# An antibody Fv against a KOW-like domain protein

The target was a translation elongation factor KOW-like domain-containing protein from Oceanospirillaceae: MKVTSHVQREQGEWILHTVMVEGCDVPFKFKRKGKYQSLKGARVNMTYYSGQEVVAGMNFEVMKVVRIKRG

The starting antibody Fv: VH: EVKLLESGPGLVQPSQTLSLTCTVSGFSLTDYSVSWVRQPPGKGLEWIAAILPNGPLRYNSALKSRLSINRDTSKSQVFLKMNSLQTEDTAIYFCTRFETNRFIDYWGPGTMVTVSS VL: DIQMTQSPPSLSASLGDKVTITCQASQDVDFYFAWYQQKPGKAPRQLIRYISVLSLGTPSRFSGSGSGRDFSFSISNVASEDIASYYCLQIYSDPTFGAGTKLEIK

Structure prediction before any mutation:
Amino acid sequence: MKVTSHVQREQGEWILHTVMVEGCDVPFKFKRKGKYQSLKGARVNMTYYSGQEVVAGMNFEVMKVVRIKRG
Amino acid sequence: EVKLLESGPGLVQPSQTLSLTCTVSGFSLTDYSVSWVRQPPGKGLEWIAAILPNGPLRYNSALKSRLSINRDTSKSQVFLKMNSLQTEDTAIYFCTRFETNRFIDYWGPGTMVTVSS
Amino acid sequence: DIQMTQSPPSLSASLGDKVTITCQASQDVDFYFAWYQQKPGKAPRQLIRYISVLSLGTPSRFSGSGSGRDFSFSISNVASEDIASYYCLQIYSDPTFGAGTKLEIK
């Protein structure tokens, strides 16, 4: 999967990572203790499952990432 | 083909109630949210109200006391009422479709509502 | 309510310029942020959603970036068809638009 954007922001003691991939309208999200070097433009292999976030009373689809690595 | 079309009175007087209808085609009201966005002449966009696919209603908090939204899903129509009209309610009123992965993705052409004595 | 502070309110550019418009949200809106274009006399059209995802039919010279509360929208190589008003939108809560930016070509 080719990463088209990678946004990292602090959320308490965690870094919230959000990755968009080429050809997909759904964000891929995960939390880690540290920031990564940006994955934008890299190809990645991900293990993930479909989830939902309730935002303003609506269910948005998100992908919850279990594992992500370059390659 | 997805379409939304607004219809309304054009000219109304202050203190009267605005009634707008949005007629949709190409999708079911039970699958997508429909909302109203208005734009006073020469000014920006203001979201007003929405009805979600499973029926819940949302209103702009500044306008909530004057608004009601409902629908007739069998006729593919969404209705907006706004009470106690004032001249600052003069605007183009747009009907819009919302889809969670695509946000507001379709707009009607809008209908002009002028509030004047 | 979440307030969207958009700037500048207007700007004038030459053909081929790069222009940048910003929006700041009063609270964190996560990824629930988009940019819209409205040409004179028309309904708005979505250009970008999820901060940086180009909507179908959006030219690649348009881009979006940012996170949390601070967002930017850029047009590289401005063309005459880009004469429009541009609005940011958050949908993390009840939707609110920025006040808009009117782009003119000199």

Residues are numbered sequentially along each chain. HC and LC mark the antibody's heavy and light chains, and residues without either label belong to the target. All structures and binding changes described here were predicted by computation, not observed.

The site lay on several strands and their adjoining loops. V55, A56, M58 and F60 formed one nonpolar patch, met by both chains, while V7, T18, M20 and P27 formed another under the light chain. Around them stood the charged R9, K29, D25 and E53. Each mutant was built on the best design so far, called the baseline, and compared with it.

## The CDR3 loops and the patch around F60

The first mutant combined N to F at HC position 101 with I to Y at LC position 91. HC N101 had grazed D25, V26 and E61, and LC I91 had packed against F60. The predicted effect on binding was strongly unfavorable, and the baseline stayed. No reliable bound arrangement emerged. Two added rings may have crowded the interface, but neither could be blamed individually.

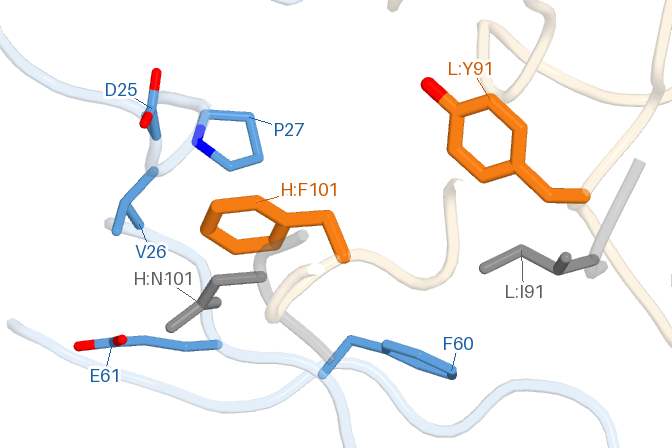
N to F at HC 101 and I to Y at LC 91 are shown with target D25, V26, P27, F60 and E61, with old side chains in gray, new ones in orange and target residues in blue. Dashes in these pictures mark polar contacts in a single prediction; only those that persist from model to model count as bonds in the text.

Next came S to I at LC position 93, where the serine had only brushed A56. In silico, this left affinity about the same, and it was not adopted. Isoleucine reached A56 no better, suggesting that extra nonpolar bulk had little to rest on. Elsewhere, LC I51 gained contact with V7, while HC T100 lost its packing and backbone hydrogen bond with N59.

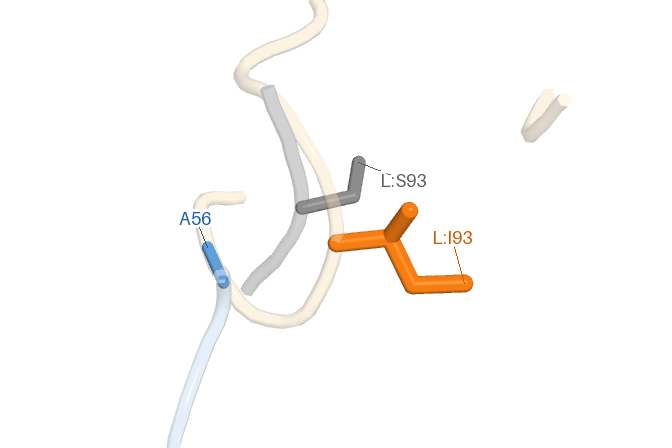
S to I at LC 93 is shown with target A56.

The change of I to L at LC position 91 reshaped a side chain that lay against F60. There was reason to expect neither stronger nor weaker binding, so isoleucine remained. Leucine left F60 and only skimmed V55, A56 and M58. HC N101 and HC R102 gained packing on D25, and HC T100 lost its hydrogen bond to N59. A nonpolar side chain of equal size was apparently acceptable, even with shifted contacts.

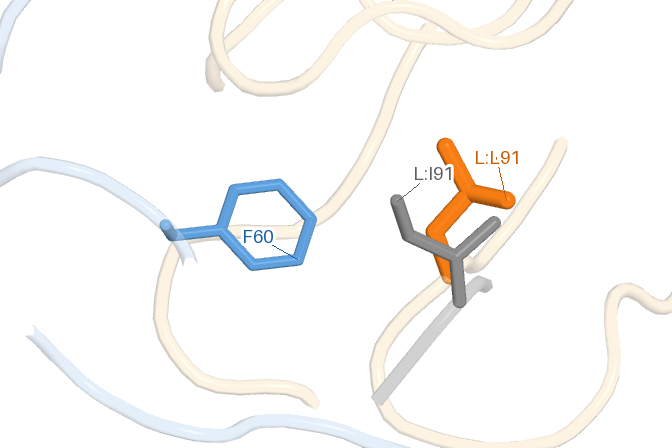
I to L at LC 91 is shown with target F60.

## The M20 patch and the D25 loop

Another mutant carried F to W at LC position 31, whose ring had covered V7, T18 and M20. Predicted binding was diminished, and the change was dropped. Tryptophan kept T18 and M20 but exchanged V7 for P27 and K29. LC S67 met R9, while HC F103 came off F60. The larger ring may have disturbed the seating of the Fv on the neighboring patch.

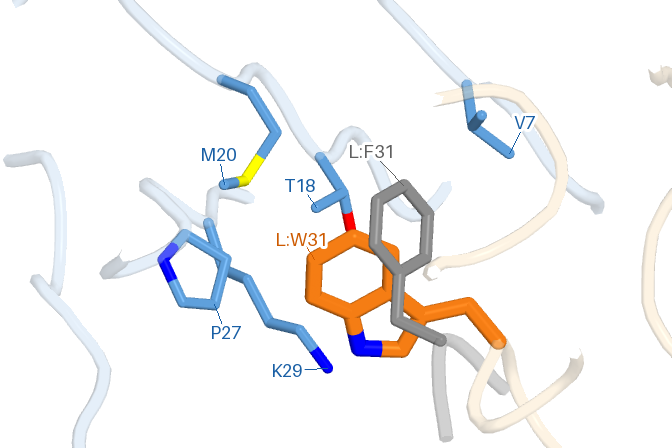
F to W at LC 31 is shown with target V7, T18, M20, P27 and K29.

The change of R to S at HC position 102 replaced an arginine that had formed a salt bridge with D25. Its computed effect on binding was unfavorable, and arginine was retained. Serine made no lasting contact with the target. Short and uncharged, it presumably could not replace the attraction to the acidic loop.

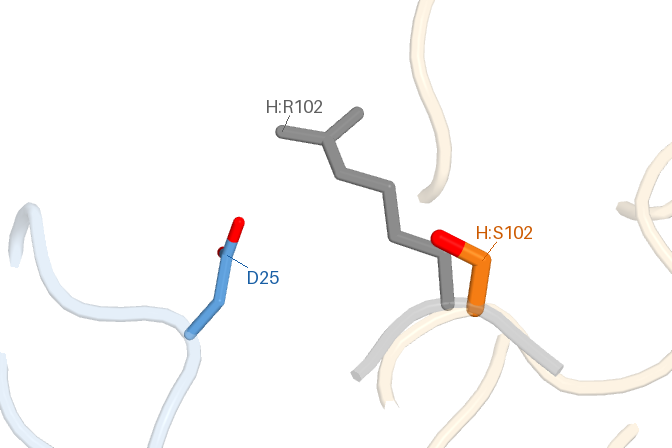
R to S at HC 102 is shown with target D25.

## The heavy chain along M58, N59 and F60

At HC position 98, F was changed to M. The phenylalanine had rested on both M58 and F60. In silico, affinity fell, and the baseline was kept. Methionine found no steady partner, and the Fv shifted on the target. HC L52 left M58, and the hydrogen bonds from HC R58 and HC T100 to the backbones of A56 and N59 disappeared. New packing of HC T100 on E61, HC N101 on F60 and HC R102 on M58 evidently did not compensate. A flexible chain seemed a poor substitute for a flat, rigid ring.

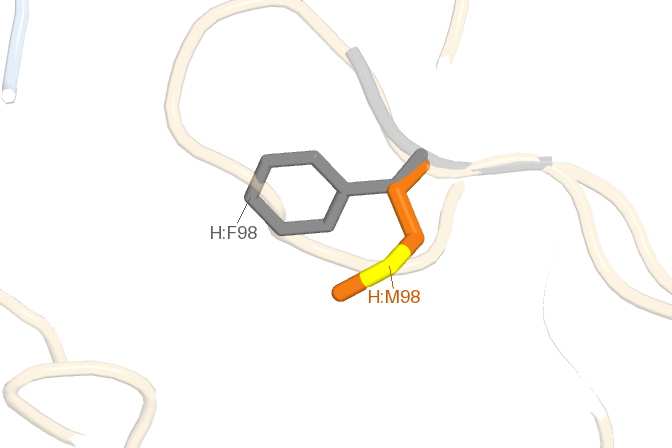
F to M at HC 98 is shown with the old binder laid onto the new pose, and no target residue is near enough to be drawn.

T to K at HC position 100 was then paired with I to V at LC position 91. The threonine had packed on N59 and F60 and hydrogen bonded to the N59 backbone, and the isoleucine had packed on F60. There was reason to expect much weaker binding, and both changes were discarded. Lysine held no stable contact, and valine merely grazed V55. HC R102 reached F60, but HC F98 lost M58 and F60, and HC R58 lost its bond to A56. The long charged side chain, the shortened nonpolar one, or both could have loosened this region.

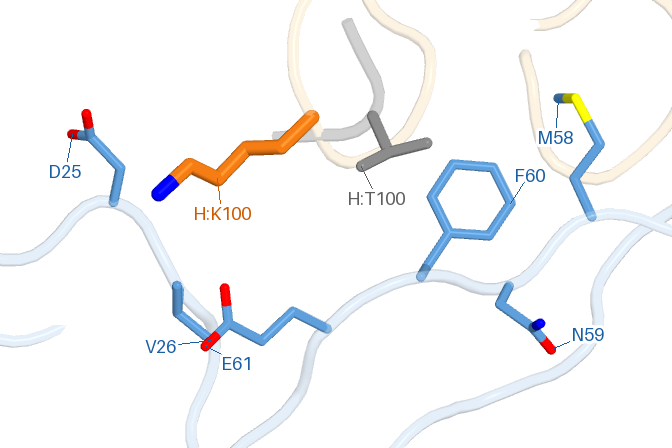
T to K at HC 100 is shown with target D25, V26, M58, N59, F60 and E61.

## The light chain across both patches

The next change was V to L at LC position 53, in CDR-L2, where valine had packed on M20. Predicted binding was enhanced, and this mutant became the baseline. Leucine packed against D25. Its extra carbon probably let it reach the loop at the edge of the patch, a matter of shape since leucine cannot pair with a charge.

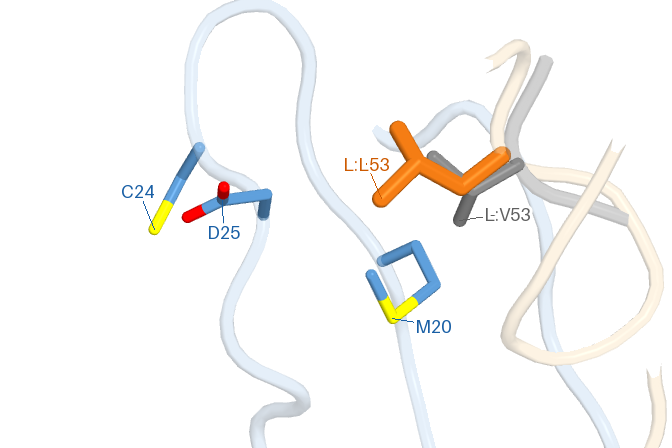
V to L at LC 53 is shown with target M20, C24 and D25.

On this background, I to A at LC position 91 trimmed the side chain facing F60 to a methyl group. The predicted effect was strongly unfavorable, so isoleucine stayed. The complex could no longer be modelled with confidence. Since leucine had been tolerated, the position seemed to need enough nonpolar volume to fill the space near F60.

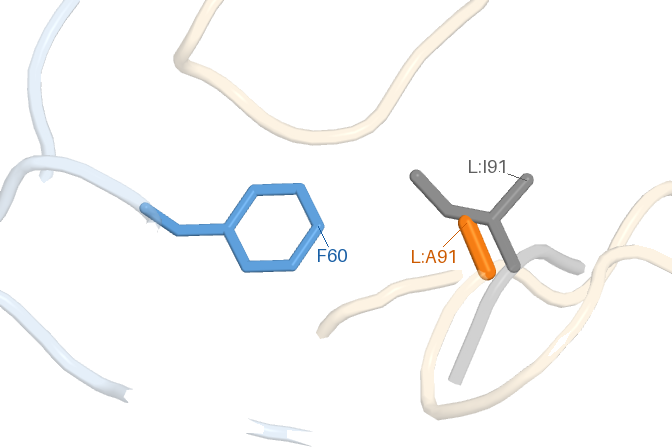
I to A at LC 91 is shown with target F60.

One mutant joined S to V at LC position 52 with P to W at LC position 95. The serine had hydrogen bonded to S5, and the proline had no consistent target contact. In silico, affinity was essentially unaltered, and neither change was kept. Valine packed on S5, tryptophan reached M58, and LC Y92 settled on V55. However, HC T100 lost a contact with M58 that it had in the baseline, and LC Y50 left M20. Gains and losses may have cancelled.

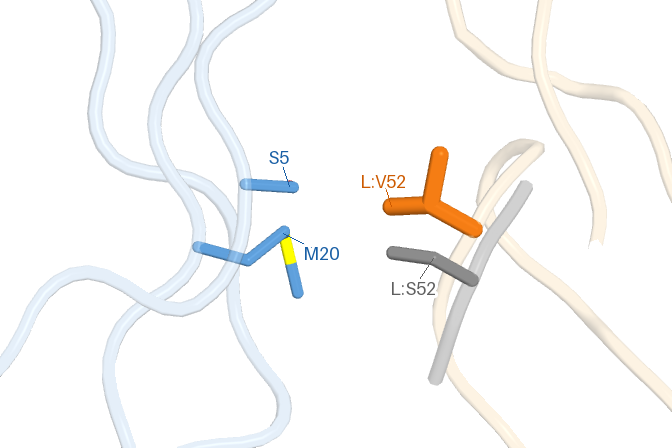
S to V at LC 52 is shown with target S5 and M20.

F to N at LC position 31 replaced the ring on V7, T18 and M20 with a small polar group. There was reason to expect stronger binding, and the mutant became the new baseline, retaining LC L53. Asparagine only lightly touched T18 and P27, so its contacts did not explain the gain. Taken with the tryptophan result, it suggested that an aromatic ring was too bulky here.

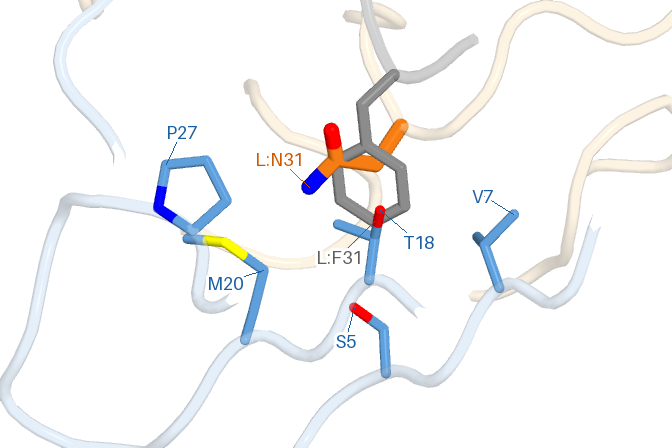
F to N at LC 31 is shown with target S5, V7, T18, M20 and P27.

## The aromatic residues facing F60

The change of Y to I at LC position 32 removed a tyrosine that had hydrogen bonded to E53 and packed on V55 and F60. Predicted binding was roughly preserved, and the baseline stood. Isoleucine just brushed F60, LC I91 lost its packing there, and LC Y92 gained V55. The bond to E53 thus appeared dispensable, at least with a nonpolar replacement.

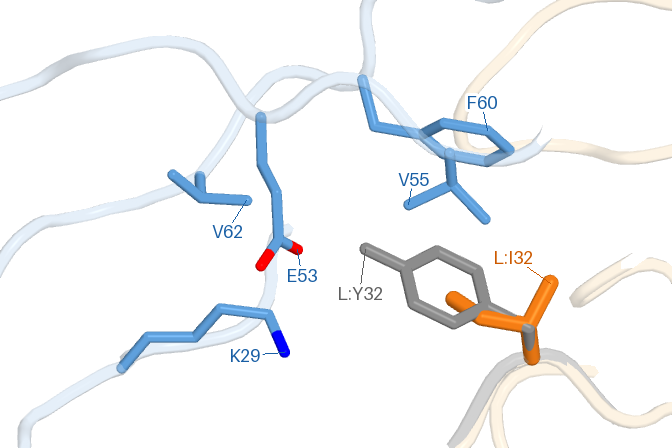
Y to I at LC 32 is shown with target K29, E53, V55, F60 and V62.

HC position 98, whose ring lay on M58 and F60, was next changed from F to N. The computed effect was strongly unfavorable, and phenylalanine was retained. Asparagine kept no regular contact. HC R58 let go of A56 and HC T100 of M58, although LC Y92 gained V55. As with methionine, losses spread to other residues, suggesting that the ring anchored the heavy chain. Being smaller and polar, asparagine was probably even less suited to the patch.

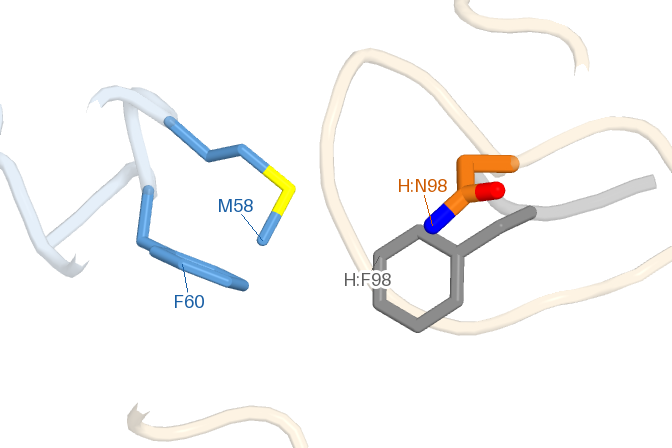
F to N at HC 98 is shown with target M58 and F60.

Y to R at LC position 32 again replaced the tyrosine that contacted E53, V55 and F60. In silico, affinity dropped sharply, and the change was set aside. Arginine packed on F60 but formed no salt bridge with E53. LC Y92 gained V55, while HC L52 lost M58 and HC R58 lost A56. Because isoleucine had been tolerated, the likely problem was an unpaired positive charge beside the nonpolar patch and near K29.

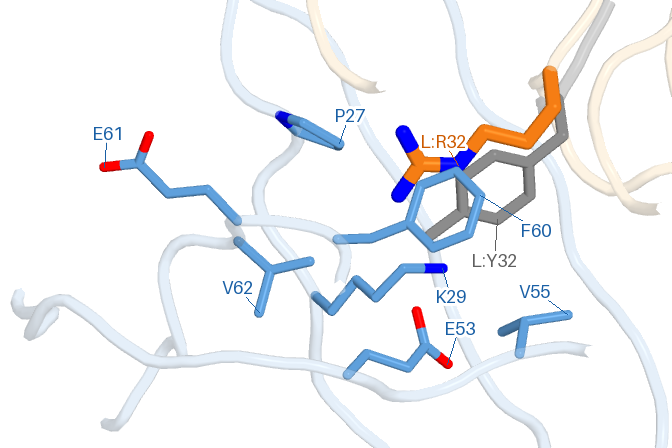
Y to R at LC 32 is shown with target P27, K29, E53, V55, F60, E61 and V62.

## The light chain near T18 and R9

N to I at LC position 31 was combined with Y to F at LC position 92. The asparagine had grazed T18 and P27, and the tyrosine V55 and A56. There was reason to expect stronger binding, and the pair entered the baseline. Isoleucine packed on T18, M20 and P27, plausibly covering that patch without the bulk of a ring. Phenylalanine packed on R9, whose long side chain can lie against an aromatic face. Neither change was tested alone, so their shares were unknown.

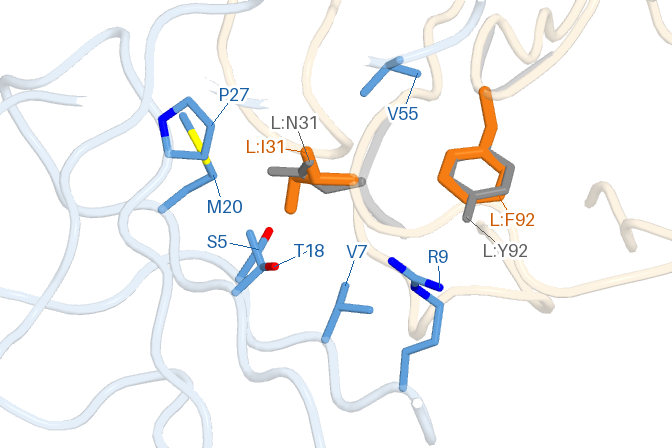
N to I at LC 31 and Y to F at LC 92 are shown with target S5, V7, R9, T18, M20, P27 and V55.

## The interface as a whole

The best design overall differed from the start by F to I at LC position 31, V to L at LC position 53 and Y to F at LC position 92. It was predicted to bind far better than the starting Fv, with a confidently modelled interface.

Its sequence was: VH: EVKLLESGPGLVQPSQTLSLTCTVSGFSLTDYSVSWVRQPPGKGLEWIAAILPNGPLRYNSALKSRLSINRDTSKSQVFLKMNSLQTEDTAIYFCTRFETNRFIDYWGPGTMVTVSS VL: DIQMTQSPPSLSASLGDKVTITCQASQDVDIYFAWYQQKPGKAPRQLIRYISLLSLGTPSRFSGSGSGRDFSFSISNVASEDIASYYCLQIFSDPTFGAGTKLEIK

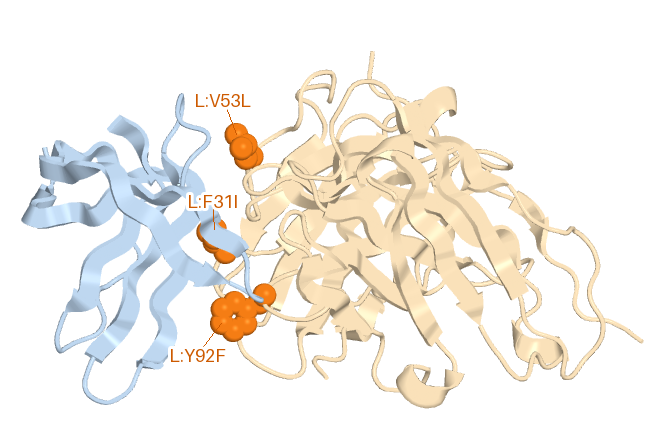
The final complex is shown with the target in pale blue, the binder in pale orange and the side chains that differ from the start as orange spheres.

Above all, the predictions favored nonpolar packing around M58 and F60. That meant an aromatic ring at HC 98, an aliphatic residue the size of isoleucine or leucine at LC 91, and tyrosine or isoleucine at LC 32. HC L52, HC T100 and HC F103 completed this cover in the final model. Along M20, P27 and the D25 loop, they favored leucine at LC 53 and something smaller than an aromatic ring at LC 31, with isoleucine there and phenylalanine at LC 92 best as a pair.

Polar contacts lined the rim. LC D30 paired with R9 and K29, LC S52 bonded to T4 and S5, and HC T100 and HC N101 bonded to the backbones of N59 and E61, though not all were tested singly. Arginine was preferred to serine at HC 102, although its salt bridge to D25 was absent from the final model. The predictions argued against replacing the HC 98 ring with a flexible or polar side chain, shrinking LC 91 to alanine, enlarging LC 31 to tryptophan, or placing a positive charge at LC 32.